Engineering an antibody Fv against a YdhG-like domain-containing protein

The target is a YdhG-like domain-containing protein: MSVKEVVFVAKFESVESYLNSLSGKSLKYVETIRSLILNLNKDIHEYSAYGLLAYKVNGYTCYIGGFANHVGIYGPISDVIKLYKEPLQSYKVSKGTIQFPLDKPLDLMLIEKIIKTSLHL

The starting Fv, with heavy (H:) and light (L:) chains each numbered sequentially, is: VH: QVQLVQSGAEVKKPGSSVKVSCKASGYIFSDHAIHWVRQAPGQGLEWMGIIIIRLSQEYYNQRFKGRVTITADESTSTAYMELSSLRSEDTAVYYCARHDVFSNAFDYWGQGTLVTVSS VL: DIVMTQTPLSLSVTPGQPASISCRSSQSLLLPDGKTILHWYLQKPGQSPQLLIYKVSNRASGVPDRFSGSGSGTDFTLKISRVEAEDVGVYYCMQYTDEPLTFGQGTKLEIK

Predicted structure:
């Protein structure tokens, strides 16, 4: 079974239409992380790409997405995964993906560190 | 000026492999996915696959059944497509194309690379 | 796979006359948000394809306004109001709705 969660063929072309496709805890968690990201830096550009939400600043990009049982952080994050290996040991981590399950509270301090590092903030 | 410059034409024998390069300039390489499309002589366009460079994710047309490998090197702003177990019907011009996230169209194309497979 | 069918496959046009190319998909290209991602490319003789129309009806940068696109669901049309010699080439529609991405078989436009 493929472990690829990203669907490059976009079903939703806007941030608004993407968020409207989510419901329940998935939507709540994505909106929480979204607010965290947008508050990190006023120059962050938000858009939808590859079936995810994308955040770009100073040439760096990271992605988030909501799914049935988790929210994910995506991008070229292999160095970030190595840097935060110990706090991530209880989370599902794969090539280019960190999953935060919906049945656990979000660790916003960890998520903020991951996003700041990914965006070089 | 966005530009995609591909490697030169190749003549290959059946059963071998070819690796075509696509060097990007004029934009931030990792911000745009790269598609590969081929065109056999006198035929239409056939989508081969995509690499989403920022995500390190690759998707392939299953028609090629694992014979295609698409990679990228961010340090040289270069994407690659490798086609293995070559057959005569793989003779084609191979294009790389940049994905525009706004339109989801291929807004810039490389010049094409002719790969000829013959004994 | 979504099959894209173009008609006609070949078209001979006197300069200054209109041309119309049809593209039909084997299933609807309508997305849940009401958008449709159907593109047109032109491949001039000896050249790479170039983006002509994106998302049904939007002209790419530098494309003259004599080119227009329309359609919805499964039926799409590219029109050239006044064909010029530089419009010679093969026109392809492409869908960006489902994997694998697929093109129409192409419509060759020639000048009489």
């Amino acid at each position: 079974m493929s472990v690829k969660e990203v669907v490059f063929v976009a079903k939703f072309e806007s941030v608004e239409s993407y968020l409207n496709s989510l419901s329940g805890k998935s939507l709540k968690y994505v909106e929480t992380i979204r607010s965290l990201i947008l508050n990190l830096n006023k120059d962050i550009h938000e858009y939808s790409a590859y079936g995810l939400l994308a955040y770009k600043v100073n040439g760096y990009t990271c992605y988030i997405g909501g799914f049935a049982n988790h929210v994910g952080i995506y991008g070229p994050i292999s160095d970030v995964i190595k840097l935060y290996k110990e706090p991530l040991q209880s989370y599902k981590v794969s090539k280019g993906t960190i999953q935060f399950p919906l049945d656990k509270p979000l660790d916003l301090m960890l998520i903020e560190k991951i996003i700041k590092t990914s965006l070089h903030l | 000026q966005v530009q995609l410059v591909q490697s030169g034409a190749e003549v290959k024998k059946p059963g071998s492999s070819v690796k075509v390069s696509c060097k990007a300039s004029g934009y931030i390489f990792s911000d745009h996915a790269i598609h590969w499309v081929r065109q056999a002589p006198g035929q239409g366009l056939e989508w081969m696959g995509i690499i989403i460079i920022r995500l390190s994710q690759e998707y392939y047309n299953q028609r090629f059944k694992g014979r295609v490998t698409i990679t990228a090197d961010e340090s040289t702003s270069t994407a690659y497509m490798e086609l293995s177990s070559l057959r005569s019907e793989d003779t084609a011009v191979y294009y790389c194309a940049r994905h525009d996230v706004f339109s989801n169209a291929f807004d810039y194309w490389g010049q094409g690379t002719l790969v000829t497979v013959s004994s | 796979d979504i099959v894209m069918t173009q008609t006609p496959l070949s078209l001979s046009v006197t300069p200054g006359q209109p041309a119309s190319i049809s593209c039909r998909s084997s299933q609807s290209l309508l997305l849940p948000d009401g958008k449709t991602i159907l593109h047109w490319y032109l491949q001039k003789p000896g050249q790479s394809p170039q983006l002509l129309i994106y998302k049904v009806s939007n002209r790419a940068s530098g494309v003259p306004d004599r080119f227009s696109g329309s359609g919805s669901g499964t039926d799409f049309t590219l029109k050239i109001s006044r064909v010029e010699a530089e419009d010679v080439g093969v026109y392809y529609c492409m869908q960006y709705t489902d994997e694998p991405l697929t093109f129409g078989q192409g419509t060759k436009l020639e000048i009489k």

All structures and binding effects here are computed rather than measured, and they may be mistaken.

1. When H:p.Leu55Arg + L:p.Tyr96Trp is modeled, the complex is greatly destabilized. In the starting design, our first baseline, H:Leu55 nestles among target Tyr50, Leu52, Tyr63 and Tyr74, while L:Tyr96 lies against target Phe8 and Val9 and hydrogen-bonds to the Phe8 backbone. The variant has no reliable pose. A charge among aromatic rings and an oversized ring beside Phe8 are both plausible causes.

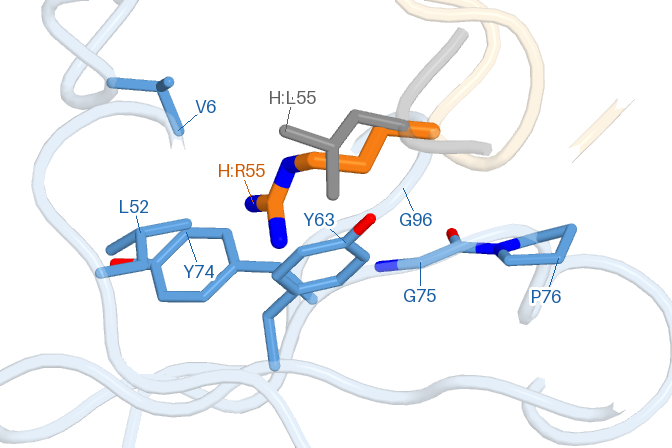
H:p.Leu55Arg is overlaid on the baseline pose, old side chain gray and new orange, with target residues including Leu52, Tyr63 and Tyr74 in blue. Dashes in these pictures mark polar contacts in a single prediction; only those that persist from model to model count as bonds in the text.

2. On this prediction, H:p.Tyr59Lys + L:p.Asp98Phe would make binding weaker. H:Tyr59 touches target Lys4 and Phe8 and hydrogen-bonds to the Val6 backbone. Lysine engages target Val7 instead, and H:Glu58 loses its backbone hydrogen bond to Lys4. Either residue at L:98 only grazes the target, so the heavy-chain rearrangement seems the likelier cause.

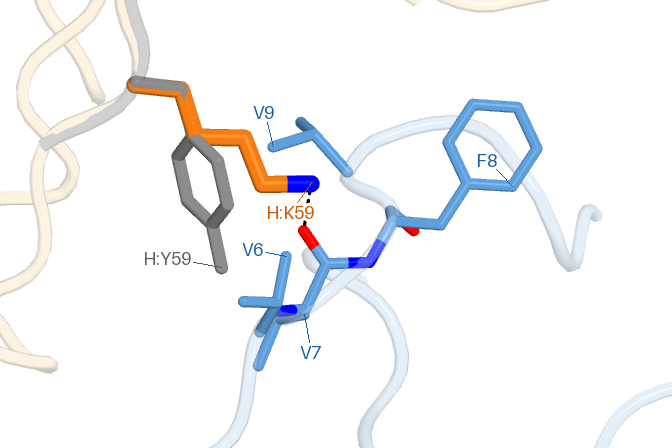
H:p.Tyr59Lys is shown near target Val6, Val7 and Phe8, with the old binder overlaid on the new pose.

3. If we introduce H:p.Leu55Ile + H:p.Asn104Leu, we expect looser binding. H:Ile55 keeps target Tyr63 and Tyr74 but trades Tyr50 and Leu52 for Val6. H:Leu104 settles against target Ala10, while L:Asp33 loses its hydrogen bond to the target Glu13 backbone. Isoleucine branches nearer the backbone than leucine and may fit the aromatic cluster less well, although neither replacement is tested alone.

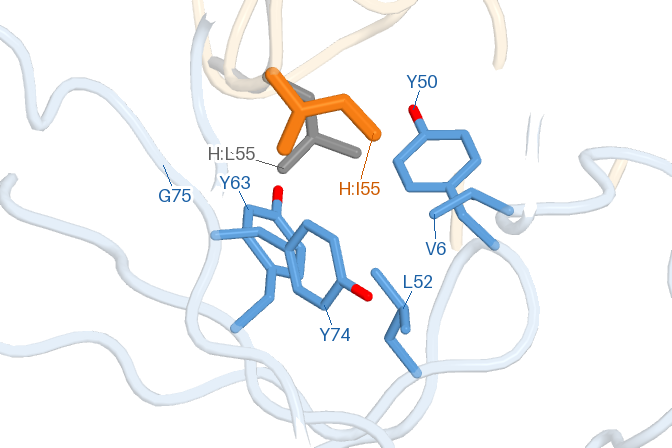
H:p.Leu55Ile is shown among target Val6, Tyr50, Leu52, Tyr63 and Tyr74.

4. In silico, the H:p.Ile50Tyr variant's affinity declines relative to the baseline. H:Ile50 rests against target Phe8, which the tyrosine scarcely touches. The pose shifts, and new hydrogen bonds to target Tyr50 and Tyr63 come with losses that include the salt bridge from H:Asp31 to target Lys56. The larger ring probably cannot fit where isoleucine sits.

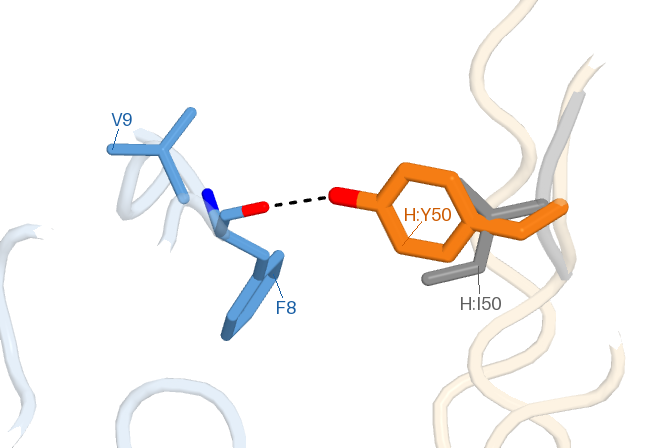
H:p.Ile50Tyr is shown beside target Phe8 and Val9, with the old binder overlaid on the new pose.

5. When L:p.Glu99Tyr is modeled, the complex is severely destabilized. L:Glu99, in CDR-L3, lies against target Phe8 and Val9. An aromatic ring might seem a natural partner for these nonpolar residues, but no dependable pose emerges, so there are no new contacts to explain the loss.

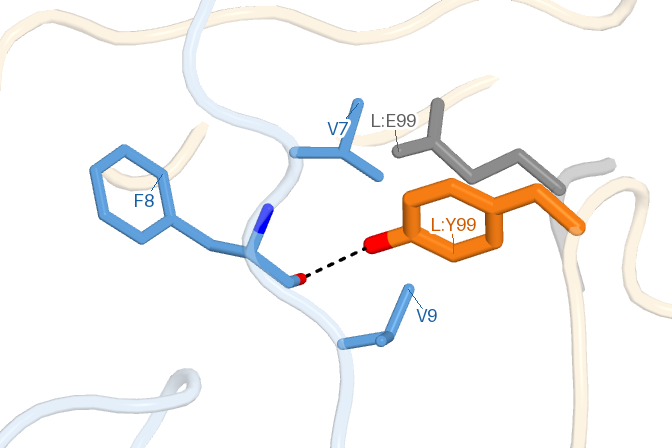
L:p.Glu99Tyr is shown near target Val7, Phe8 and Val9.

6. On this prediction, H:p.Arg54Glu + H:p.Tyr59Asn would make binding stronger. In CDR-H2, H:Arg54 hydrogen-bonds to the target Gly59 backbone, whereas glutamate bonds to target Thr61 and Tyr63, whose hydroxyls suit a carboxylate. H:Asn59 gives up the bond to target Val6 but stays against Lys4 and Phe8, and H:His35 now reaches Phe8 too. Either replacement may supply the gain, and both enter the baseline.

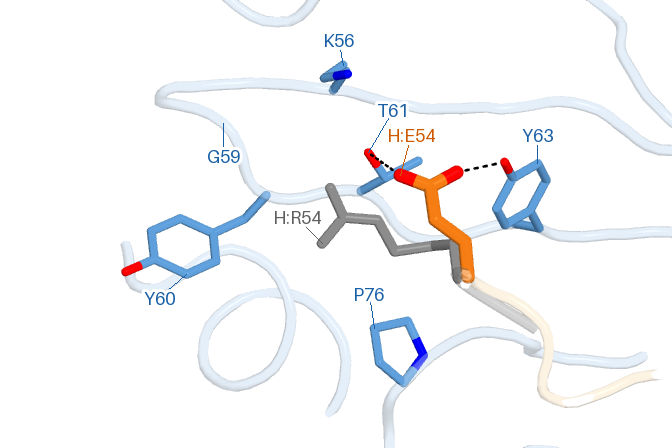
H:p.Arg54Glu is shown with target Lys56, Gly59, Thr61 and Tyr63.

7. If we introduce H:p.Asn104Gly + L:p.Leu101Ile, we expect roughly steady binding. H:Asn104 only brushes target Ala10 and Glu13, so glycine forfeits little. The side chain at L:101 moves from target Phe8 to Val9, and H:His35 and H:Trp47 also leave Phe8. New contacts, including a hydrogen bond between the backbones of L:Tyr96 and target Ala10, may compensate. The baseline is unchanged.

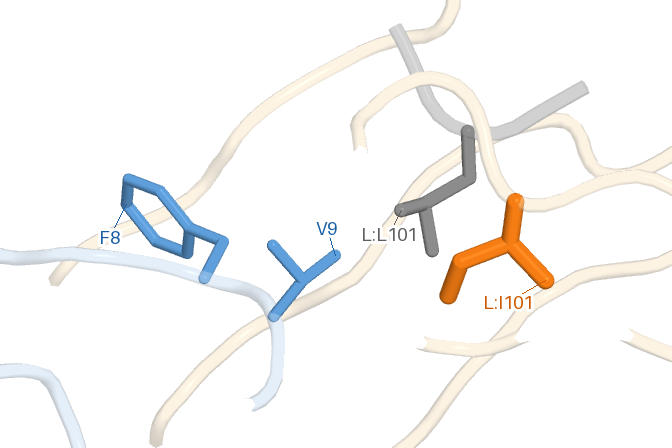
L:p.Leu101Ile is shown beside target Phe8 and Val9.

8. In silico, the affinity of H:p.Ile52Thr + H:p.Glu58Asp falls below the baseline's. Both positions keep their target partners, Phe8 and Tyr50 for H:52 and Lys4 for H:58. However, H:His35 and H:Trp47 lose Phe8, and L:Tyr96 loses target Ala10. The smaller, more polar threonine may support the aromatic rings less well.

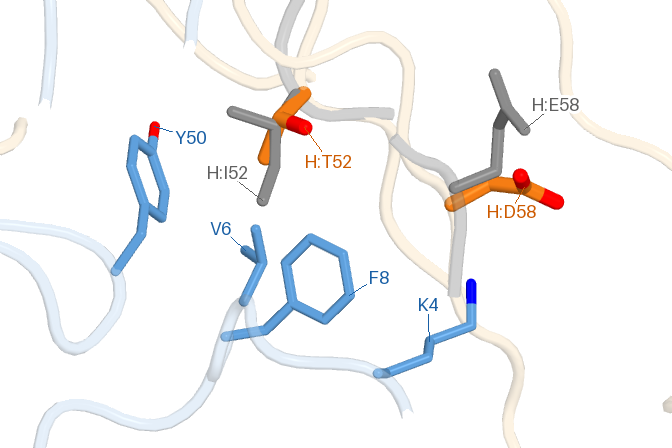
H:p.Ile52Thr + H:p.Glu58Asp is shown with target Lys4, Phe8 and Tyr50.

9. When H:p.Glu58Asp + H:p.His99Tyr is modeled, the complex is stabilized. H:Asp58 loses the backbone bond to target Lys4, while H:Tyr99, like the histidine, leans on target Tyr50. Further along CDR-H3, H:Phe102 gains target Tyr47 and H:Asn104 gains target Ala10. The larger ring may seat this loop better, though its effect is not isolated. Both replacements are carried forward.

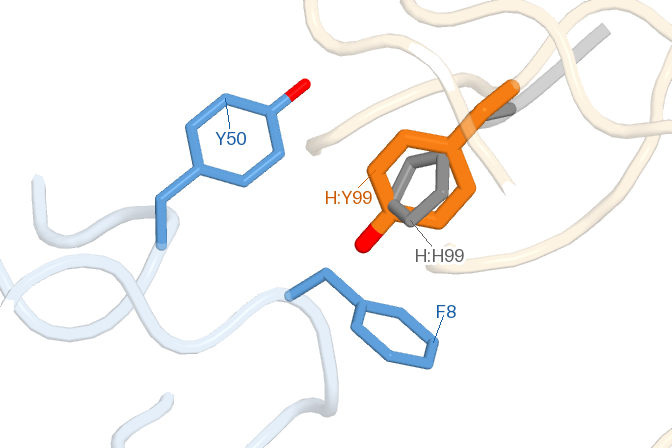
H:p.His99Tyr is shown near target Phe8 and Tyr50.

10. On this prediction, L:p.Lys35Asn would strengthen binding. In CDR-L1, the lysine lies against target Glu13, and asparagine adds a hydrogen bond to it. Elsewhere, H:Glu54 gains a salt bridge to target Lys56, and L:Tyr96 recovers its bond to the target Phe8 backbone. The short amide seems to suit the whole interface better than a long, charged side chain. It joins the baseline.

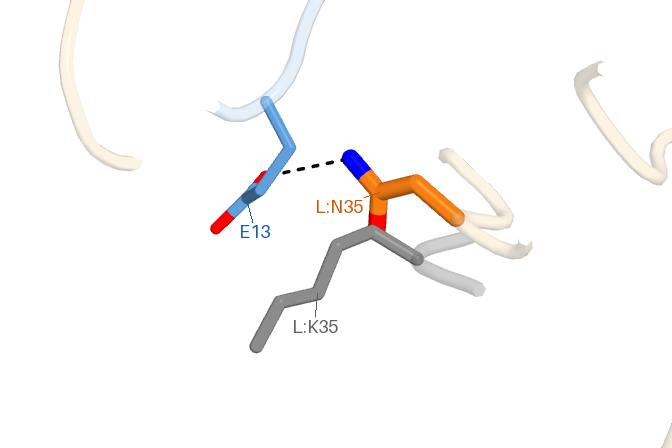
L:p.Lys35Asn is shown beside target Glu13.

11. If we introduce L:p.Glu99Tyr into this baseline, we expect much looser binding. The glutamate contacts target Phe8, but tyrosine lies against Val9 instead. H:His35 also loses Phe8, and the bridge from H:Glu54 to target Lys56 breaks. Together with variant 5, this suggests that a bulky ring here disturbs how the whole Fv sits.

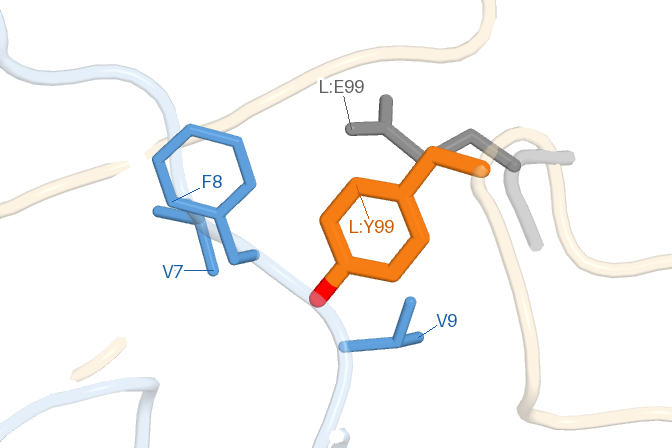
L:p.Glu99Tyr is shown alongside target Val7, Phe8 and Val9.

12. In silico, the L:p.Asn35Lys + L:p.Glu99Thr variant's affinity declines from the baseline. The restored lysine exchanges a hydrogen bond with target Glu13 for a salt bridge, but H:Glu54 loses its own bridge to target Lys56. L:Thr99 hardly reaches target Phe8, and H:His35 and H:Trp47 withdraw from that ring. The new charge pair apparently cannot repay these losses.

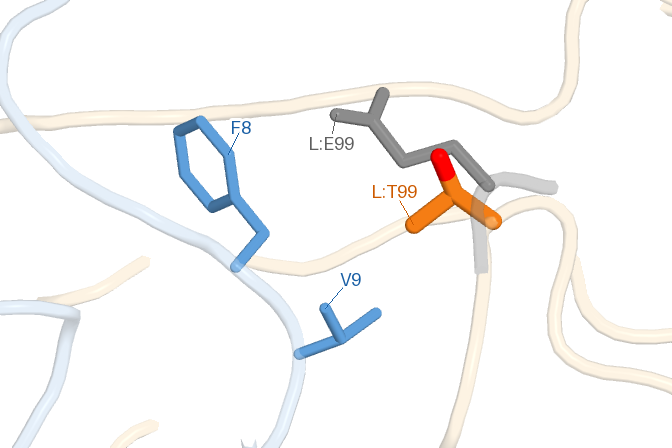
L:p.Glu99Thr is shown near target Phe8 and Val9.

13. When H:p.Asn59Tyr + H:p.Tyr99Trp is modeled, the complex is strongly destabilized. H:Tyr59 keeps contact with target Phe8 and regains the Val6 backbone bond, but H:Trp99 largely loses tyrosine's contact with target Tyr50. The bridge from H:Glu54 to target Lys56 and the backbone bond from L:Tyr96 to target Ala10 also disappear. Tryptophan may be too large, though the reversion could contribute.

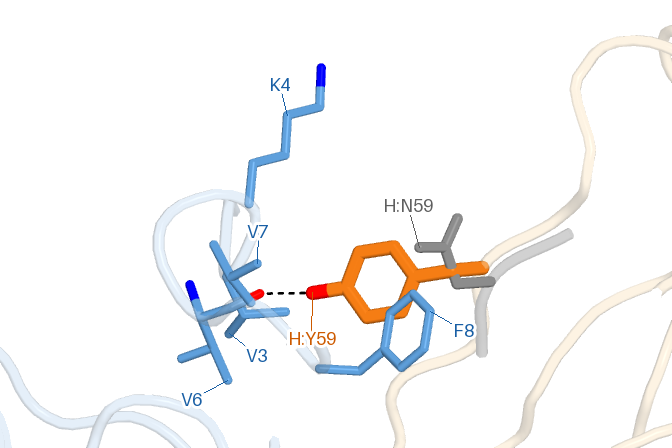
H:p.Asn59Tyr is shown with target Lys4, Val6 and Phe8.

14. On this prediction, H:p.Glu54Tyr + L:p.Leu101Ile would make binding far weaker. H:Tyr54 still bonds to target Tyr63 and reaches Pro76, but lacks glutamate's links to Lys56 and Thr61. L:Ile101 leaves target Phe8, as do H:His35 and H:Trp47. Since variant 7 tolerates this isoleucine, the missing carboxylate is the stronger suspect, although the baselines differ.

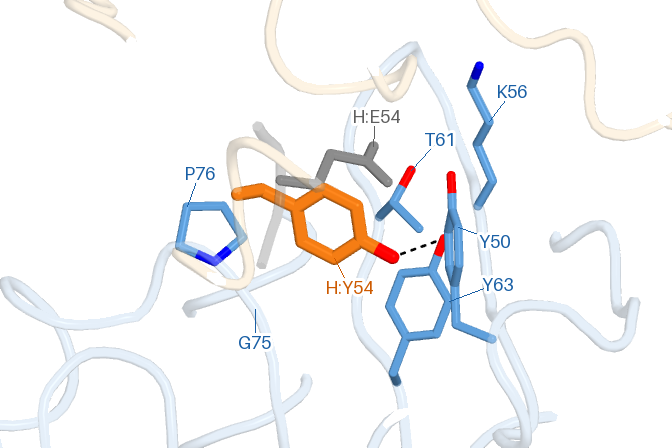
H:p.Glu54Tyr is shown among target Lys56, Thr61, Tyr63 and Pro76.

15. If we introduce L:p.Asp33Thr, the predicted binding loosens. L:Asp33, in CDR-L1, hydrogen-bonds to target Ser17 and the Glu13 backbone. Threonine loses these bonds and merely skims target Lys11, Phe12 and Glu13. Its hydroxyl probably cannot match the carboxylate's reach and geometry.

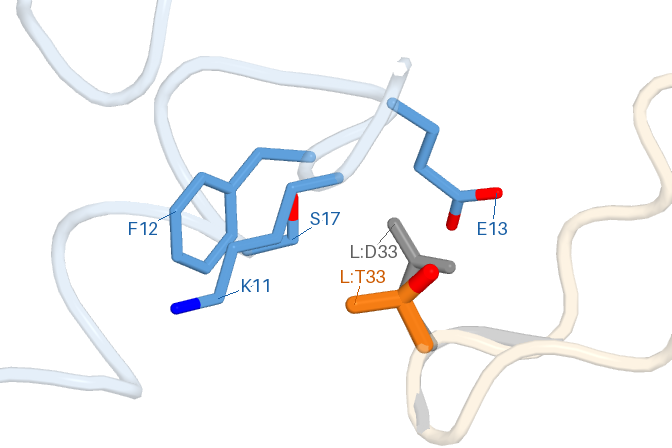
L:p.Asp33Thr is shown near target Lys11, Phe12, Glu13 and Ser17.

16. In silico, the affinity of H:p.Leu55Val + L:p.Leu101Ile drops far below the baseline's. H:Leu55 spans target Val6, Tyr50, Tyr63 and Tyr74, whereas the shorter valine retains only Tyr63. L:Ile101 again gives up target Phe8, and H:Glu54 loses its salt bridge. Poorer filling of both hydrophobic sites is a likely explanation.

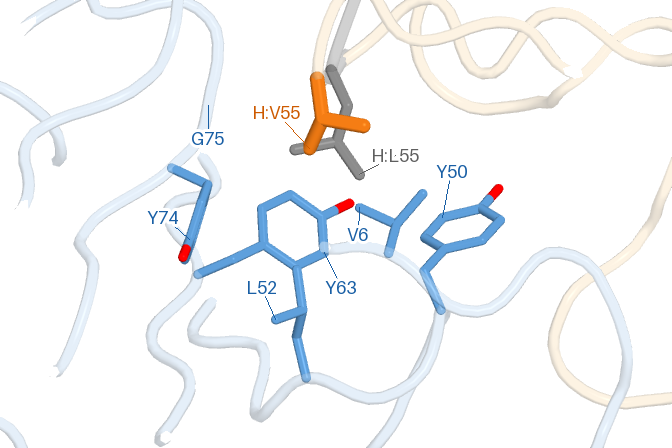
H:p.Leu55Val is shown among target Val6, Tyr50, Tyr63 and Tyr74.

The best design is variant 10, which carries H:p.Arg54Glu + H:p.Glu58Asp + H:p.Tyr59Asn + H:p.His99Tyr + L:p.Lys35Asn and is predicted to bind far better than the starting Fv. Its sequence is: VH: QVQLVQSGAEVKKPGSSVKVSCKASGYIFSDHAIHWVRQAPGQGLEWMGIIIIELSQDNYNQRFKGRVTITADESTSTAYMELSSLRSEDTAVYYCARYDVFSNAFDYWGQGTLVTVSS VL: DIVMTQTPLSLSVTPGQPASISCRSSQSLLLPDGNTILHWYLQKPGQSPQLLIYKVSNRASGVPDRFSGSGSGTDFTLKISRVEAEDVGVYYCMQYTDEPLTFGQGTKLEIK

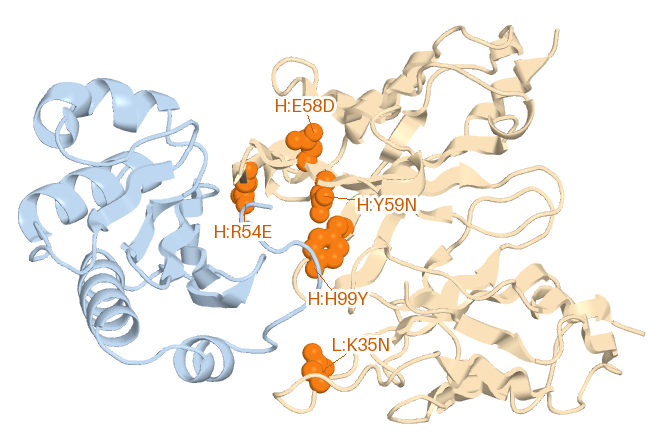
The final complex is shown with the target pale blue, the binder pale orange and the side chains that differ from the start as orange spheres.

The predictions favor a close fit around two hydrophobic features. Target Phe8 is enclosed by H:His35, H:Trp47, H:Ile50, H:Ile52, H:Asn59, L:Tyr96, L:Glu99 and L:Leu101, and many of the less favored variants loosen this enclosure. The target's tyrosines are best met by leucine at H:55, against Tyr50, Tyr63 and Tyr74, and by H:Tyr99, H:Val101 and H:Phe102, which together cover Tyr47 and Tyr50.

Around these features, the predictions favor well-placed polar groups: carboxylates at H:31 and H:54 for target Lys56, the latter also serving Thr61 and Tyr63, and L:Asp33, L:Asn35 and L:Lys55 for the patch formed by target Glu13 and Ser17.

Single replacements argue against tyrosine at H:50 or L:99, threonine at L:33 and lysine at L:35. Paired replacements argue, less conclusively, against a charged or beta-branched residue at H:55, threonine at H:52, tryptophan at H:99 and removal of the carboxylate at H:54.